The target is a bacterial alanine acetyltransferase.

Target sequence: MRALRADDEAAFLEACRDSTALHHPWVSPPTDREGFAAYLARESASFRLLLVRRREDDALIGVFNLSQIVRGVFRSAYLGYYGFSATTGRGYMHEGMTLLVHHAFLTIGLHRIEANVRPENRASIALVRRSGFEREGYSPNYLFLDGAWRDHERWAIRREIWRPSEDVEVLAAPEEPASGP

Starting minibinder: SAAEWRRGDGGIEGNPLFLRHRIRELLARGGEALARSPRAREEFRRDMADIFKNHPPEMAAEFERMLEEAIR

This is the structural model for those sequences.
């Protein structure tokens, strides 16, 4: 897991264009160069973009974002994420979430991260539930999305309930050197 | 059309309704700590200023009114 960067553009855009059916209606990541450049430009103290690749072949697994990072007395952020069609449905996003939570708590120093998930997004709910998040609430008509006011479920993980795991077998480690054949 | 809040990485980044929900939740949880500590308020304002870079300028004024009310 590492920051998304400019030299990821070609692989990222191809993967997003191939994943439209997986992403719609839940997320709309960039599918052109201008959108990708604008996406990278959002990186800041309050917004982090993290790319996960498979160790053996560098296949794109997913992107995780931590947004609206507030520190001090809160030490919390919102979490967004999406996978790619070529690698979906194989448990890789769960391994990616393990890396994300580890990075958020131990590297960034957060205490809490939360995702607001539409109830109809069953795959996303299954992922956060499996990853140790707890459902803290239900927000009727929370956001205007796709032409209507949409309900959301609030899922969160905190340091007190977090069970660290070191078993990430197929995903590339942070800052891993390019040392293959 | 389903496109109005789907830009970016989860369709919710940059959404002003989402930011208002977060501000309300942060103030509900942390209002007492913020009321007791000028340093905590300064740190919070700094984090929020970074967040507001991606939002309309009136969000910062709205935030300050909400903060003042919460720490009364």
């Amino acid at each position: 897991m590492r920051a998304l960067r400019a030299d990821d553009e070609a692989a990222f855009l191809e993967a997003c264009r191939d994943s439209t059916a997986l992403h719609h209606p839940w997320v709309s990541p960039p599918t052109d160069r201008e959108g990708f450049a604008a996406y990278l430009a959002r990186e800041s103290a309050s917004f982090r973009l993290l790319l996960v690749r498979r160790r053996e072949d560098d296949a794109l697994i997913g992107v995780f974002n931590l947004s609206q990072i507030v520190r001090g007395v809160f030490r919390s952020a919102y979490l967004g994420y999406y996978g790619f069609s070529a690698t979906t449905g194989r448990g890789y996003m769960h391994e990616g979430m393990t890396l994300l939570v580890h990075h958020a708590f131990l590297t960034i120093g957060l205490h809490r991260i939360e995702a607001n998930v539409r109830p109809e997004n069953r795959a996303s709910i299954a992922l956060v539930r499996r990853s140790g998040f707890e459902r803290e609430g239900y927000s009727p008509n929370y956001l205007f999305l796709d032409g209507a006011w949409r309900d959301h479920e609030r899922w969160a993980i905190r340091r007190e309930i977090w069970r660290p795991s070191e078993d990430v077998e197929v995903l590339a480690a942070p800052e891993e050197p390019a040392s293959g054949p | 059309s389903a496109a109005e809040w789907r830009r970016g990485d989860g369709g919710i980044e940059g959404n002003p309704l989402f930011l208002r929900h977060r501000i309300r939740e942060l103030l509900a949880r942390g209002g007492e700590a913020l009321a007791r500590s000028p340093r905590a308020r300064e740190e919070f304002r700094r984090d929020m200023a970074d967040i507001f870079k991606n939002h309309p300028p009136e969000m910062a004024a709205e935030f300050e009114r909400m903060l003042e009310e919460a720490i009364r």

All structures and binding changes here come from computational prediction, and none is measured.

Once the binder carries E13→L/G30→A, binding is expected to decrease relative to the starting design, which remains the parent (the best design so far). In the binder's N-terminal loop, leucine still lies against target R42 and F47 but cannot form glutamate's salt bridge to R42. The binder shifts, and its D9 loses target Y39 and N65. These losses probably outweigh the closer contact of A30, in helix 1, with target F74.

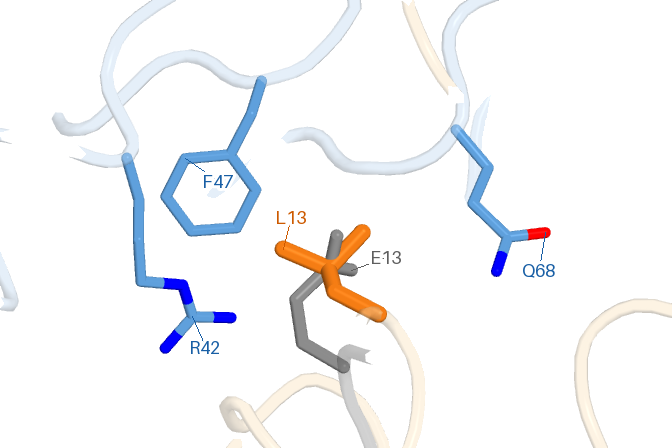
E13→L beside target R42, F47 and Q68, with the parent overlaid on the new pose, the old side chain gray, the new one orange and target residues blue. Throughout, dashed lines are the polar contacts of just the one model drawn; only those that persist from model to model count as bonds in the text.

For L26→S/M48→I, the prediction is greatly reduced binding. The parent's L26, in helix 1, rests on target V70 and F74, while its M48, in helix 2, only grazes V70. The mutant cannot be placed reliably, so its contacts are unknown. A small polar serine plausibly leaves that hydrophobic patch uncovered, though the two replacements are not separated.

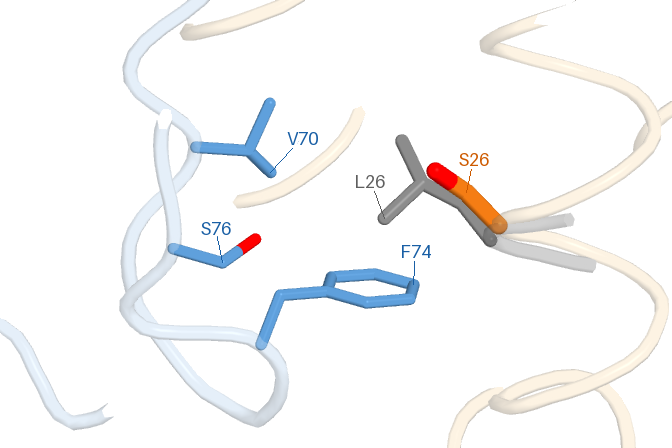
L26→S with target V70, F74 and S76.

Under L17→Q/E43→I, the modelled interface becomes stronger, and this mutant becomes the parent. In helix 1, glutamine gives up leucine's contact with target W149. In helix 2, isoleucine settles against target R71 and G72, where glutamate hardly reaches. The binder also moves, taking its D9 away from target Y39 and N65, so the gain could stem from either replacement or from the repositioning.

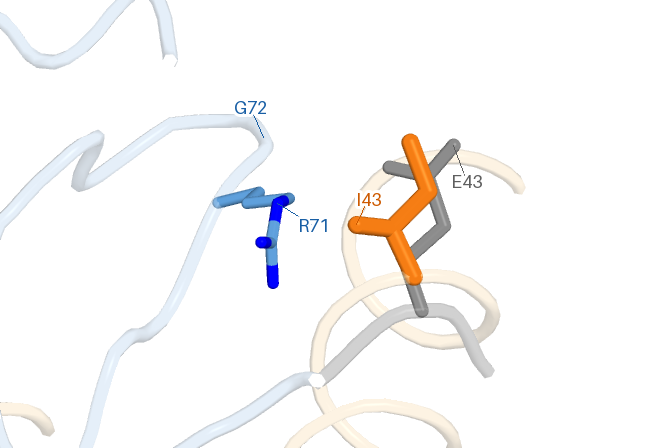
E43→I with target R71 and G72.

With E4→A/I12→L in place, binding is expected to stay about level, and the parent is kept. Neither residue at binder loop position 4 holds a stable contact. The binder's L12 sits closer to target L143 and its R7 reaches target V27, but its D47 stops packing against target R71. These changes may simply cancel.

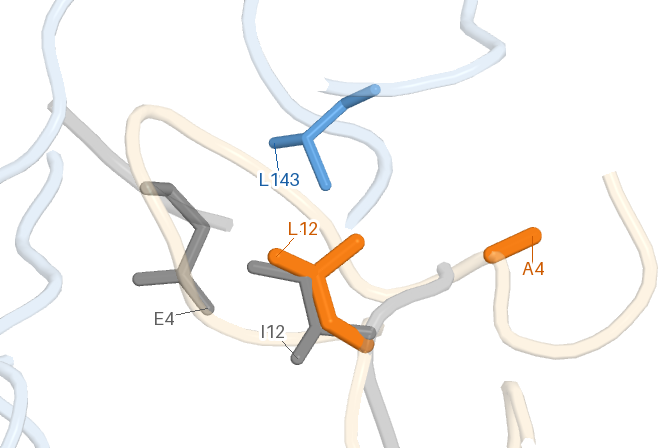
E4→A/I12→L with target L143, the parent overlaid on the new pose.

Next comes F18→Y/R22→P/E25→M, predicted to reduce binding sharply. All three positions lie in helix 1. Tyrosine leaves target Y78 and Y142 for F144 and W149. Proline loses arginine's hydrogen bond to the target Q68 backbone and, lacking an amide hydrogen, probably distorts the helix. Methionine removes a negative charge near target E114 but finds no lasting partner.

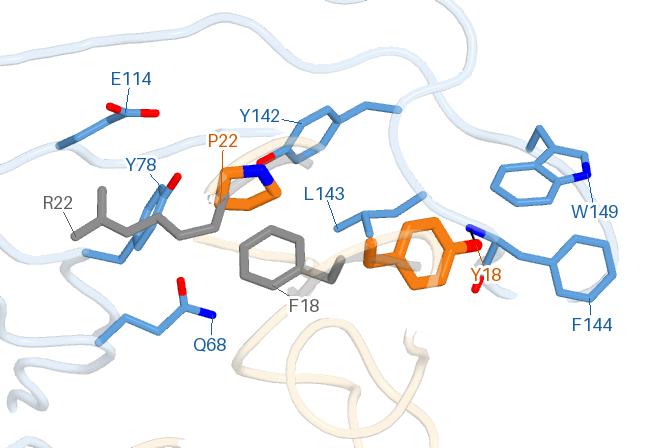
F18→Y/R22→P among target Q68, Y78, E114, Y142, L143, F144 and W149.

Under E4→W/F18→W/L19→F, the computed interface becomes weaker. The binder's W18 keeps target Y78 and Y142 but loses L143, and the pose moves. Binder position 4 still has no stable partner, and position 19 still just brushes target Q68. The larger ring at 18 may fit less well, although it is not tested alone.

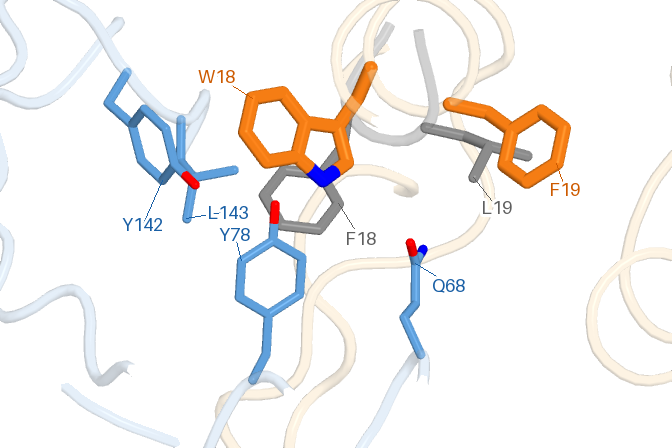
F18→W/L19→F with target Q68, Y78, Y142 and L143.

Once D9→G/L19→F/A40→Q is introduced, binding is expected to fall below the parent's. In helix 2, Q40 gains packing and a hydrogen bond to the backbone of target V73. Binder position 9 remains unengaged, and position 19 stays at the edge of target Q68. The contacts do not explain the decline, though glycine might loosen the loop.

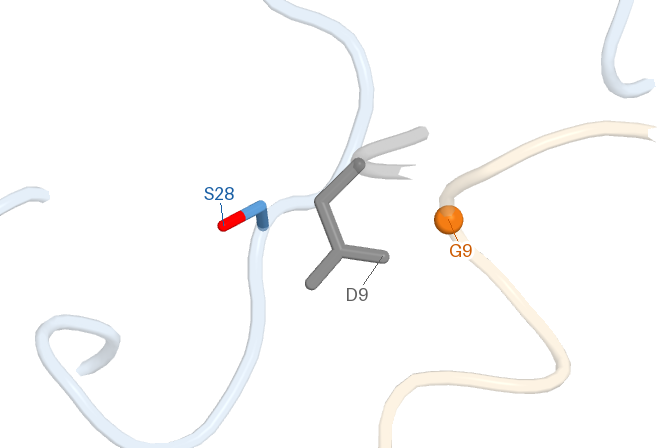
D9→G with target S28.

For E25→R/R39→E/H55→Y, the predicted result is enhanced binding, and all three replacements carry forward. At binder position 25, arginine turns a likely repulsion from target E114 into a salt bridge, although it lies near the positive target R112 and R154. The binder's Y55, in the loop after helix 2, adds a hydrogen bond to target Q68, while position 39 stays out of steady contact. Either new interaction could contribute.

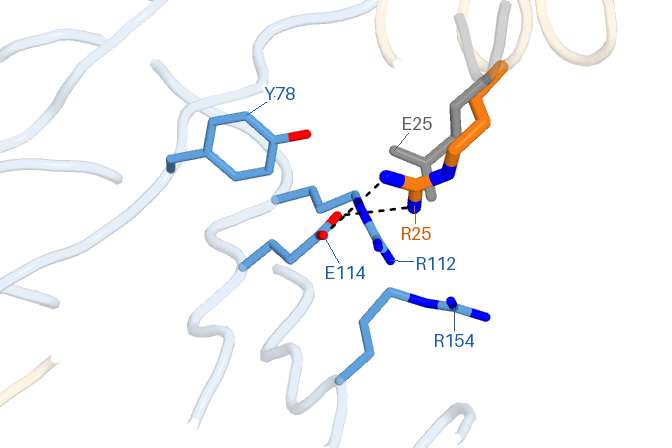
E25→R with target Y78, R112, E114 and R154.

Under D9→P/I51→V, the predicted interface grows stronger, giving a new parent. Where aspartate has no stable partner, proline nestles against target P29, P30 and Y39. The binder shifts, bringing its W5 onto target L145 and its R7 onto target P25. Proline's rigid, nonpolar ring may both suit this patch and organize the loop. Meanwhile, the binder's smaller V51 keeps target Q68 but loses S46, and its D47 loses a salt bridge to target R71.

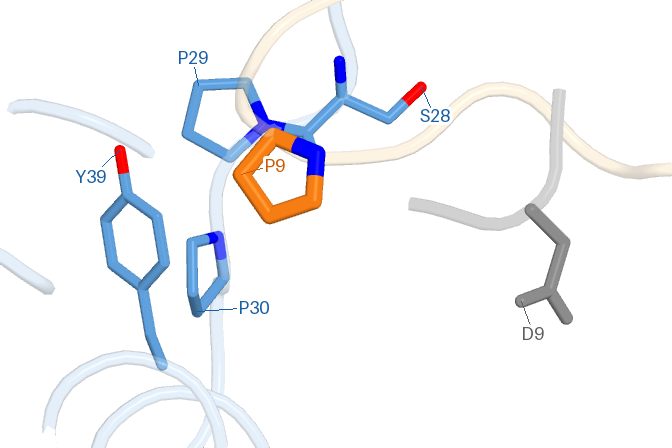
D9→P with target S28, P29, P30 and Y39, the parent overlaid on the new pose.

With W5→F/E13→A/I43→E, binding is expected to drop steeply. In the binder's loop, F5 fails to hold target L145, and A13 loses the salt bridge to target R42 along with packing against S67 and Y78. The binder's R7 comes away from target P25 and W26, and its E43 keeps target R71 but not G72. A loosened loop is a likely cause, though no single replacement can be blamed.

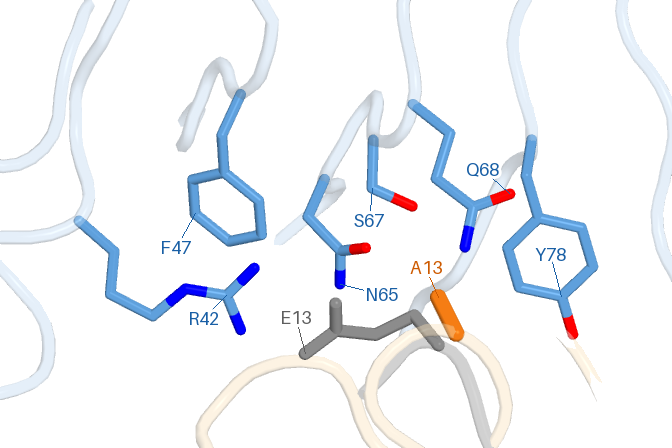
E13→A with target R42, F47, N65, S67, Q68 and Y78.

The prediction for I12→M/L19→S/N54→L is much poorer binding. The parent's I12 lies against target Y78 and L143, its L19 meets target Q68, and its N54, in helix 2, skims target R42. No dependable arrangement emerges for the mutant complex, so disrupted packing at binder positions 12 and 19 is only a possible explanation.

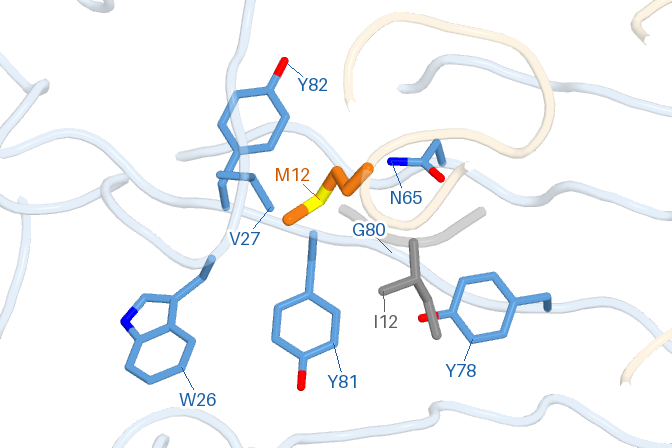
I12→M overlaid on the parent's pose, with target W26, V27, N65, Y78 and Y82 among the residues drawn.

Under P9→D/H21→Q, the modelled interface weakens. Aspartate gives up proline's packing against target P29, P30 and Y39, and the binder's neighboring W5, R7 and G8 also lose contacts. This fits the idea that proline organizes the loop. However, Q21 in helix 1 loses histidine's hydrogen bond to the target Y142 backbone, which may matter too.

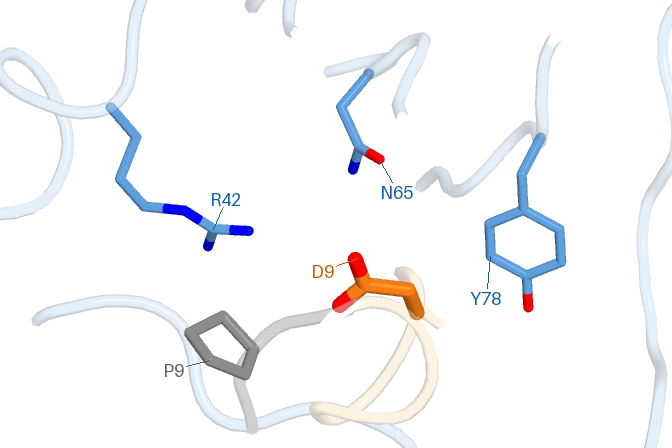
P9→D with target R42, N65 and Y78, the parent overlaid on the new pose.

Once I43→E/V51→I/F52→L is made in helix 2, binding is expected to increase, and this mutant takes over as parent. The restored I51 regains target S46, the restored E43 only skims target R71 and G72, and binder position 52 has no stable contact before or after. The binder's Y55 recovers its hydrogen bond to target Q68, while its M48 leaves target V70. Both reversions undo parts of earlier gains, a reminder that a replacement in an improved mutant need not be the one that helps.

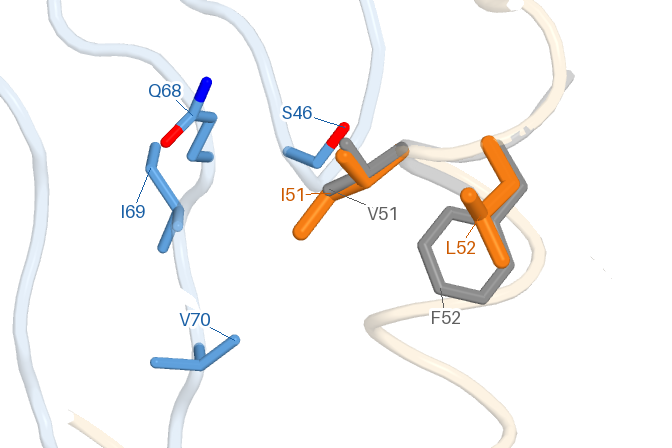
V51→I/F52→L with target S46, Q68, I69 and V70.

For E4→L/P9→D, the prediction is a large loss of binding. In this parent, E4 hydrogen-bonds to the backbone of target D146 and G147, which a leucine side chain cannot do. Aspartate again forfeits proline's contacts, and the binder's W5 and R7 lose target L145 and P25, respectively. Releasing two loop attachments together may explain the size of the drop, despite a regained salt bridge between binder R25 and target E114.

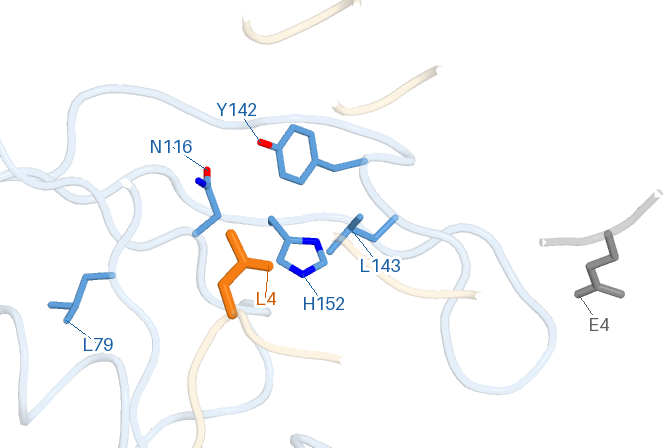
E4→L with target L79, N116, Y142, L143 and H152, the parent overlaid on the new pose.

Under F18→Y/G30→A/D50→W, the computed interface becomes weaker. The binder's Y18 adds hydrogen bonds with target Y78 and N116, and its A30 meets target F74. In helix 2, however, tryptophan trades aspartate's hydrogen bonds to target S44 and S46 for packing against S44 and A45. Losing that polar match may outweigh the gains, although contacts along the binder's loop also rearrange.

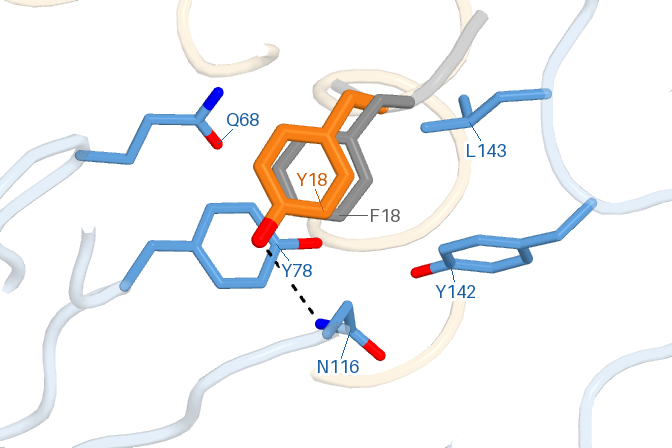
F18→Y with target Q68, Y78, N116, Y142 and L143.

The best design overall is the parent produced by I43→E/V51→I/F52→L. It differs from the start by D9→P/L17→Q/E25→R/R39→E/F52→L/H55→Y and is predicted to bind far better, with a confidently modelled interface.

Final sequence: SAAEWRRGPGGIEGNPQFLRHRIRRLLARGGEALARSPEAREEFRRDMADILKNYPPEMAAEFERMLEEAIR

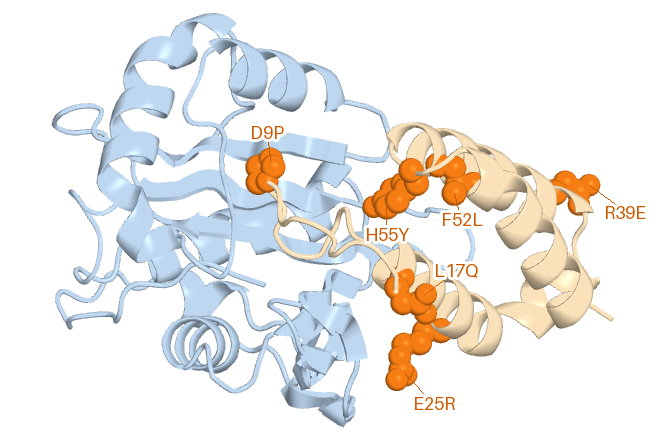
The whole final complex, with the target pale blue, the binder pale orange and side chains that differ from the start as orange spheres.

The predictions favor a binder that holds this target with its N-terminal loop as well as two helices. In the loop, they favor a rigid P9 against target P29, P30 and Y39, and an acidic E13 paired with target R42. Around these, the binder's E4 hydrogen-bonds to the target backbone, its R7 pairs with target D146, and its hydrophobic W5 and I12 cover target L145 and L143.

In helix 1, the favored design places F18 among target Y78, Y142 and L143, uses H21 and R22 for hydrogen bonds, and sets a hydrophobic L26 on target V70 and F74. Arginine at binder position 25 accompanies a predicted gain, though the final salt bridge to target E114 comes from binder R22. In helix 2, F44 shares the hydrophobic patch with L26, D50 hydrogen-bonds to target S44 and S46, and I51 rests on target S46 and Q68. The binder's Y55 adds a hydrogen bond to that same glutamine.

The predictions disfavor mutants that put aspartate back at binder position 9, remove the charge at 13, enlarge F18, put proline in the middle of helix 1, exchange L19 or L26 for serine, or place a bulky ring at 50. Because every mutant combines replacements, each of these preferences remains an inference, best supported where it recurs, as at positions 9, 13 and 18.